Antibody mutations at a DNA methyltransferase surface

An arginine projects from a helix of the target, a DNA methyltransferase, and meets both chains of the starting antibody Fv. Nothing here is measured: all structures and effects on binding come from a predictive model.

Target sequence: MDEIAVERVLRIVELVPAARVVAYGTVGAVADCSPRYVGRVMREFGSNVTWWRVVNAAGILPPEIFARARIHWEDEGTPHSHDRVERVAFVDVDELDELWRTHGIEPKCG

Starting Fv: VH: EVQLVQSGAEVKKPGSSVKVSCKASGYTFNDYPISWVRQAPGQGLEWMGEIDPKLDTTYYAQKFQGRVTITADESTSTAYMELSSLRSEDTAVYYCARPEVLSDAFEYWGQGTLVTVSS VL: NFMLTQPHSVSESPGKTVTISCTRSSGSIRKNFVQWYQQRPGSAPTTVIYRYNERPSGVPDRFSGSIDSSSNSASLTISGLKTEDEADYYCQSDDDIDYPLVFGGGTKLTVL

Predicted starting complex, target first:
Amino acid sequence: MDEIAVERVLRIVELVPAARVVAYGTVGAVADCSPRYVGRVMREFGSNVTWWRVVNAAGILPPEIFARARIHWEDEGTPHSHDRVERVAFVDVDELDELWRTHGIEPKCG
Amino acid sequence: EVQLVQSGAEVKKPGSSVKVSCKASGYTFNDYPISWVRQAPGQGLEWMGEIDPKLDTTYYAQKFQGRVTITADESTSTAYMELSSLRSEDTAVYYCARPEVLSDAFEYWGQGTLVTVSS
Amino acid sequence: NFMLTQPHSVSESPGKTVTISCTRSSGSIRKNFVQWYQQRPGSAPTTVIYRYNERPSGVPDRFSGSIDSSSNSASLTISGLKTEDEADYYCQSDDDIDYPLVFGGGTKLTVL
């Protein structure tokens, strides 16, 4: 169900630690959906979660929200240059899967 | 029951524009994005861009450098792809396709629209 | 920002098994689903495998998909080949750096 899949994506995103980021494809691998689906979920439902911690694999966010994201990166101490998050800040798929497995709550109601 | 029906073949001169339509039926139009994929004769598939009608958000492949405009009209359940400044290498079959929800695999394809660009 | 490499052509006899490879040049094959499309001459593509190894309704179970993380590749396997399987086959995956989807270059399957 779309509602369950949306909630799974958002819950996984909320597990990303401060000063860290995750690529759309990494979230998708753990949530069992495509990176484009993750991107759509973030655009439609992401405003109430830690959206600035979800970036593309180059460490970049869409230009229209980039300035707001950079404020969060500065506040959290996220390693970044003026235009992207640094590789060292990325949570890989094995780490995110571990976070989901140990702390995640699978959505059950629609 | 889901169908994507495209407009007919077109012959165009270099420098002109073409607008191909894709009428969707059998589902709620705004619930799914529509992608456009082209295929030059004897060549492989090439993704051009996508529109999400619910969010009115459009994505374009970098290659088309502002030459492509993708739009949607919910009232007629129709997506459009317009390609401007046509060149001979734009001769191709143009497909619309609807992705599957979670995988984004192209589950439904239009029949294709041949656009021929010649002098 | 990656490529998917397929063999240009493969051929095999009816009743036999063929495997078509799809190798990803960068980034992990595990992070982005691999889809497989069949295209017969003069027709639109159709999906035969999605999400690495799942079949849409109506696709026979002689079509199967797999991945191999060590070679960073996906494979389409068609067993019990039939003459109607003669087609072009494309793998596809997502690029989560830039926005084009990436298709493989296609493999022409000839059933002799």

That arginine is target Arg36. Antibody residues are labelled heavy or light, and numbering is sequential along each chain. Each mutant is made from, and compared with, the reference, meaning the best design so far.

1. What does valine in place of light Arg30 do? Prediction: The mutant ranks about the same, and the reference stands. In CDR-L1, arginine forms a salt bridge with target Asp94, whereas valine only grazes target Ala29. The bridge appears dispensable in the starting design.

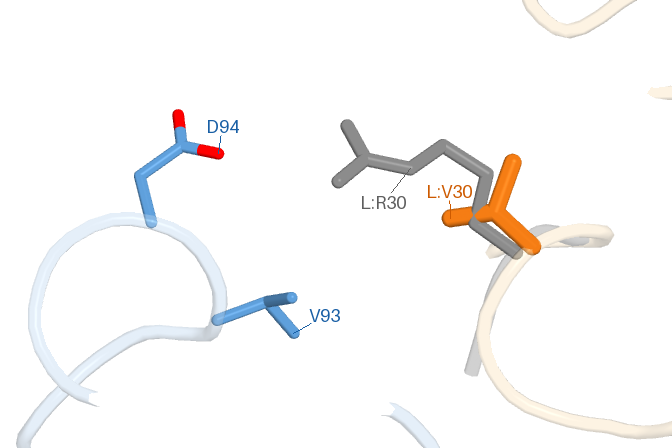
Valine (orange) replaces light Arg30 (gray), with target Val93 and Asp94 in blue. Dashes in these pictures mark polar contacts in a single prediction; the text counts only contacts that most of the models share.

2. What about threonine in place of light Lys31? Prediction: Predicted affinity increases, and this mutant becomes the reference. Lysine lies against target Gly25 and Thr26, hydrogen bonding to the latter. Threonine keeps only the Gly25 contact, while neighbouring light Arg30 gains packing against target Val93. A compact side chain may let CDR-L1 settle better.

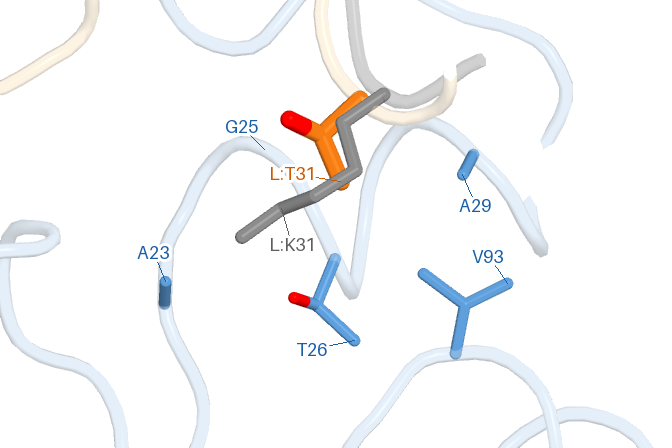
Threonine replaces light Lys31 near target Gly25, Thr26 and Val93.

3. How do leucine in place of heavy Pro99 and tyrosine in place of light Leu101 fare? Prediction: The pair ranks far lower. In CDR-L3, tyrosine adds a hydrogen bond to the existing packing against target Arg36. The new CDR-H3 leucine brushes that arginine, where proline has no lasting contact. However, heavy Asp104 stops packing against Arg36, and CDR-L1 loses its packing against target Gly25 and Val93. Neither mutation can be blamed separately.

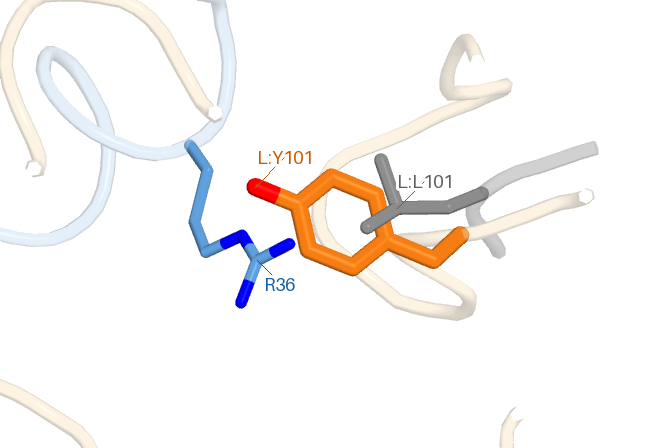
Tyrosine replaces light Leu101 beside target Arg36.

4. What follows from tyrosine in place of light Thr31 and valine in place of light Asp96? Prediction: The mutant is predicted to bind much more weakly. Asp96, in CDR-L3, hydrogen bonds to the backbone of target Tyr24, Gly25 and Ala57. Valine preserves packing against target Tyr24 and Pro35, but its nonpolar side chain cannot make such bonds. The new tyrosine only skims Gly25.

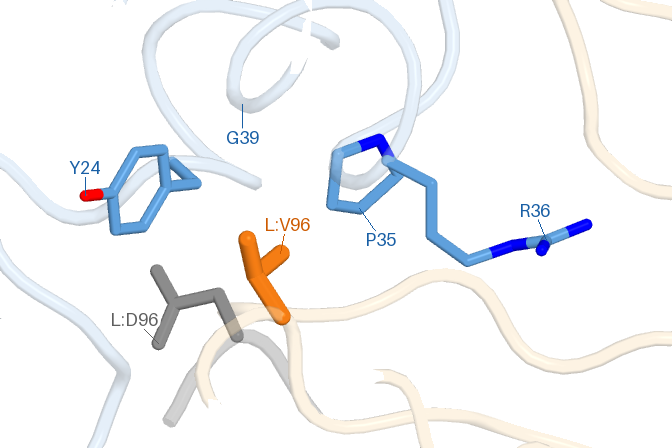
Valine replaces light Asp96 near target Tyr24 and Pro35, with the old binder overlaid on the new pose.

5. What happens with lysine in place of light Asp96 and arginine in place of light Ile97? Prediction: Predicted affinity decreases sharply. Lysine loses aspartate's bonds to the target backbone, arginine loses isoleucine's packing against target Ala57 and Ala58, and the antibody shifts position. Added positive charge plausibly suits this arginine-rich site poorly.

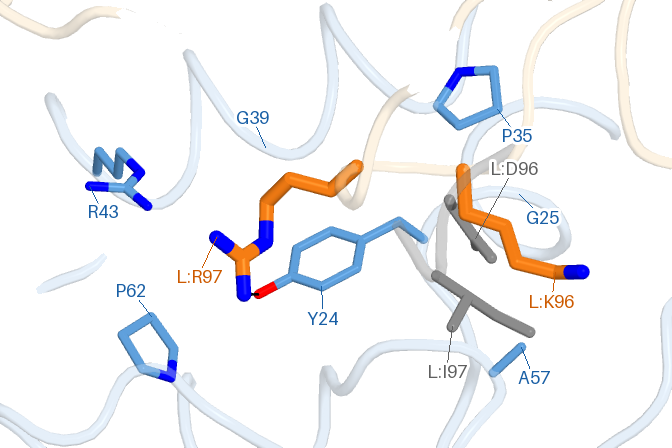
Lysine and arginine replace light Asp96 and Ile97, shown with target Tyr24, Gly25, Pro35 and Ala57.

6. And aspartate in place of light Thr31, with glycine in place of light Asp96? Prediction: The predicted effect is strongly negative. Threonine's packing against target Gly25 dwindles to a faint touch. Glycine, lacking a side chain, gives up the bonds to the target backbone and hardly reaches target Pro35. An acid in CDR-L1 apparently cannot stand in for the one removed from CDR-L3.

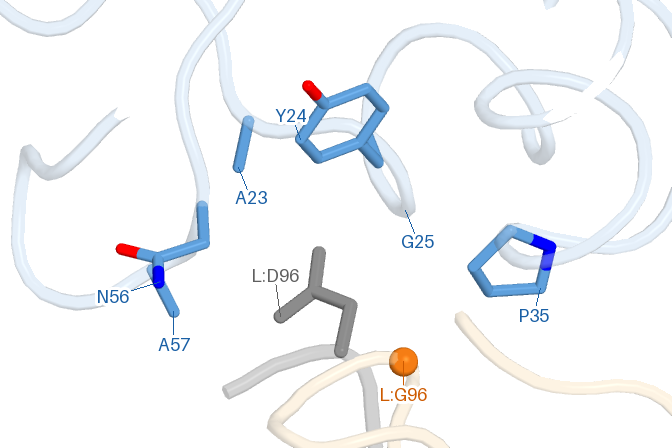
Glycine replaces light Asp96 near target Tyr24, Gly25, Pro35 and Ala57.

7. What comes of tyrosine in place of light Phe33 and methionine in place of light Asp96? Prediction: By the model, this mutant is much less likely to bind. Tyrosine keeps phenylalanine's packing against target Cys33 and Ser34 and adds hydrogen bonds to target Asp32 and Cys33. Methionine rests against target Tyr24, Pro35 and Arg36 without aspartate's hydrogen bonds, and heavy Asp52 loses its salt bridge to target Arg40. The losses seem to outweigh the gains.

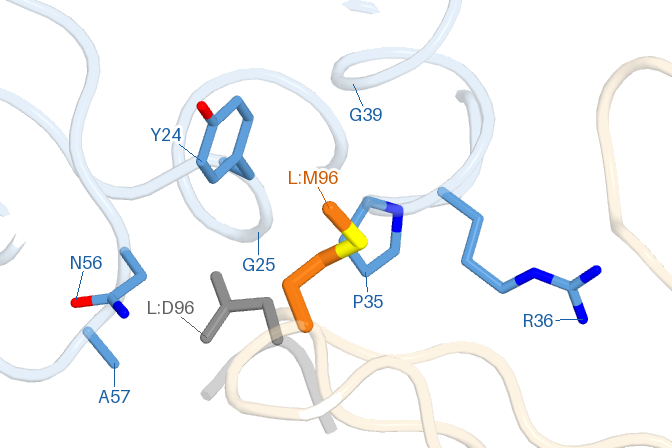
Methionine replaces light Asp96 near target Tyr24, Pro35 and Arg36.

8. How do threonine in place of heavy Val101 and tryptophan in place of light Thr31 compare? Prediction: They rank far lower. The CDR-H3 threonine still meets target Tyr37 but lacks valine's backbone hydrogen bond to target Arg40. Tryptophan lies against target Ala29 and Val93 instead of Gly25, possibly displacing light Arg30, which loses its hold on target Val93 and Asp94.

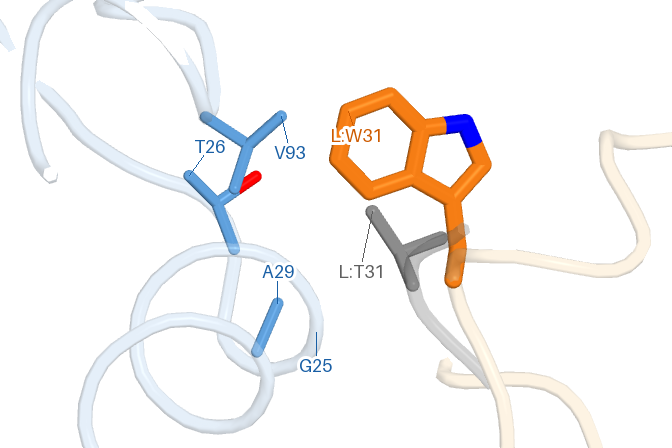
Tryptophan replaces light Thr31 near target Gly25, Ala29 and Val93.

9. What about serine in place of light Thr31 and tyrosine in place of light Phe33? Prediction: Predicted affinity decreases. Tyrosine again hydrogen bonds to target Asp32 and Cys33, but serine scarcely meets target Gly25, and light Asp96 loses its bond to target Tyr24. Threonine's methyl group may help seat the loop, though the pair does not isolate it.

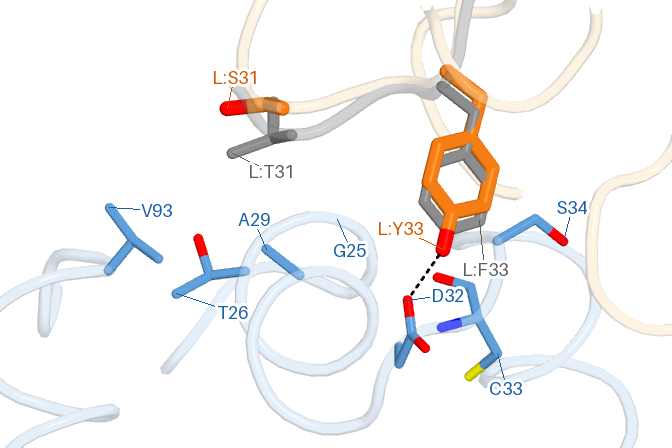
Serine and tyrosine replace light Thr31 and Phe33 near target Gly25, Asp32 and Cys33.

10. What results from glutamine in place of heavy Ser103 and tyrosine in place of light Thr31? Prediction: Binding is far less likely, by the model. In the reference, serine grazes target Ser34 and threonine sits against target Gly25. The mutant cannot be placed reliably on the target, so no new contacts explain the result.

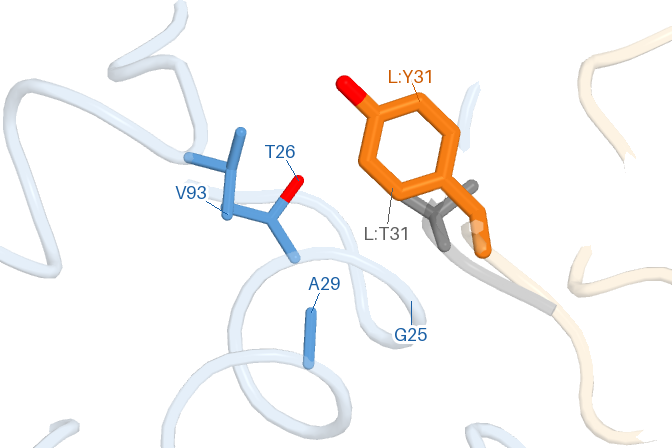
Tyrosine replaces light Thr31, shown with target Gly25, Thr26, Ala29 and Val93.

11. How do glycine in place of light Pro100 and tyrosine in place of light Leu101 fare? Prediction: The mutant is predicted to bind much more tightly and becomes the reference. Proline has no lasting target contact and leucine packs against target Arg36; both replacements merely brush that arginine. The gains lie elsewhere: the backbones of light Asp95 and Asp96 hydrogen bond to target Arg36 and Ala57 respectively, and heavy Thr57 bonds to target Arg43. Losses include the salt bridge from heavy Glu50 to Arg36 and the bond from light Asp96 to target Tyr24. Since mutant 3 carries the same tyrosine, glycine may free CDR-L3 to accommodate it, but neither mutation is tested alone.

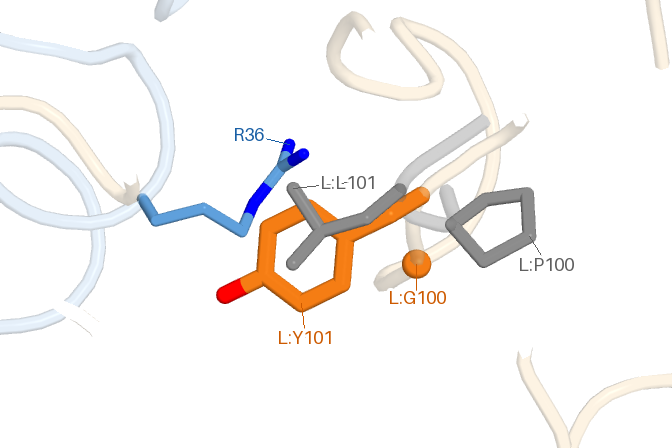
Glycine and tyrosine replace light Pro100 and Leu101 beside target Arg36.

12. What happens with tyrosines in place of heavy Asp104 and light Arg30? Prediction: The predicted effect is negative. The heavy tyrosine spreads over target Ser34, Arg36 and Tyr37, but sacrifices aspartate's hydrogen bond to Ser34 and its negative charge beside Arg36. The light tyrosine exchanges arginine's contacts with target Val93 and Asp94 for a glancing one with Ala29. Extra packing seems a poor trade for these polar interactions.

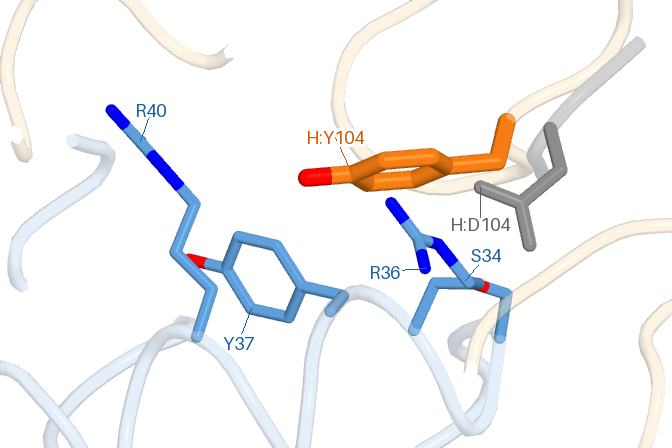
Tyrosine replaces heavy Asp104 near target Ser34, Arg36 and Tyr37.

13. And leucine in place of heavy Pro99, with tyrosine in place of light Thr31? Prediction: Much weaker binding is predicted. Leucine again grazes target Arg36, which regains its salt bridge to heavy Glu50 and bonds to light Tyr101, but loses the light Asp95 backbone. The new tyrosine keeps the target Gly25 contact and takes over target Val93 from light Arg30. Added bulk at either position could disturb the fit.

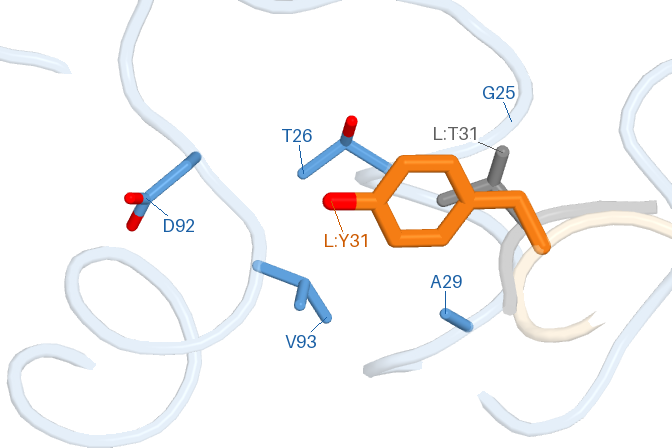
Tyrosine replaces light Thr31 near target Gly25 and Val93.

14. What follows from phenylalanine in place of light Thr31 and leucine in place of light Asp98? Prediction: Predicted affinity decreases steeply. Phenylalanine extends the packing from target Gly25 to Ala29 and Val93, again apparently at the expense of light Arg30. Leucine loses aspartate's faint contact with target Arg36. The hydrogen bonds from heavy Thr57 and light Asp95 also disappear.

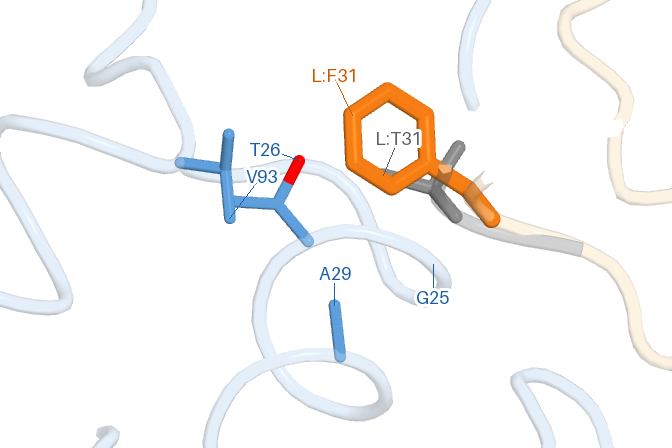
Phenylalanine replaces light Thr31 near target Gly25, Ala29 and Val93.

The best design is mutant 11, which carries light Thr31, Gly100 and Tyr101. It ranks far higher than the start, and its interface is predicted with confidence.

Final Fv: VH: EVQLVQSGAEVKKPGSSVKVSCKASGYTFNDYPISWVRQAPGQGLEWMGEIDPKLDTTYYAQKFQGRVTITADESTSTAYMELSSLRSEDTAVYYCARPEVLSDAFEYWGQGTLVTVSS VL: NFMLTQPHSVSESPGKTVTISCTRSSGSIRTNFVQWYQQRPGSAPTTVIYRYNERPSGVPDRFSGSIDSSSNSASLTISGLKTEDEADYYCQSDDDIDYGYVFGGGTKLTVL

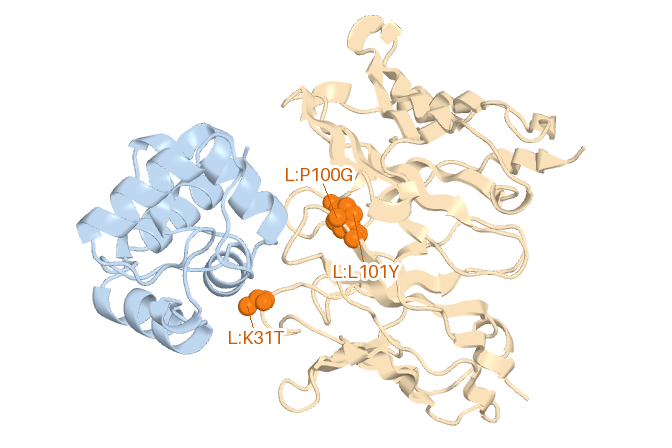
The final complex shows the target in pale blue, the antibody in pale orange and the mutated side chains as orange spheres.

What does this target want from a binder? The predictions favor acidic and polar partners for its arginines: heavy Asp104 and the light Asp95 backbone at Arg36, heavy Asp52 at Arg40, and heavy Thr57 and Tyr59 at Arg43. Hydrophobic heavy Val101 and Leu102 cover target Tyr37, while aromatic light Phe33 and Tyr99 meet target Cys33 and Arg36 respectively. Light Arg51 pairs with target Asp32, and light Asp96 and Ile97 hold the loop around target Ala57.

The model also favors compact threonine at light 31 and glycine with tyrosine at light 100 and 101. It disfavors designs with aromatic bulk at light 31, leucine at heavy 99, or a replacement for light Asp96 or heavy Asp104, although each of these cautions rests on paired mutations.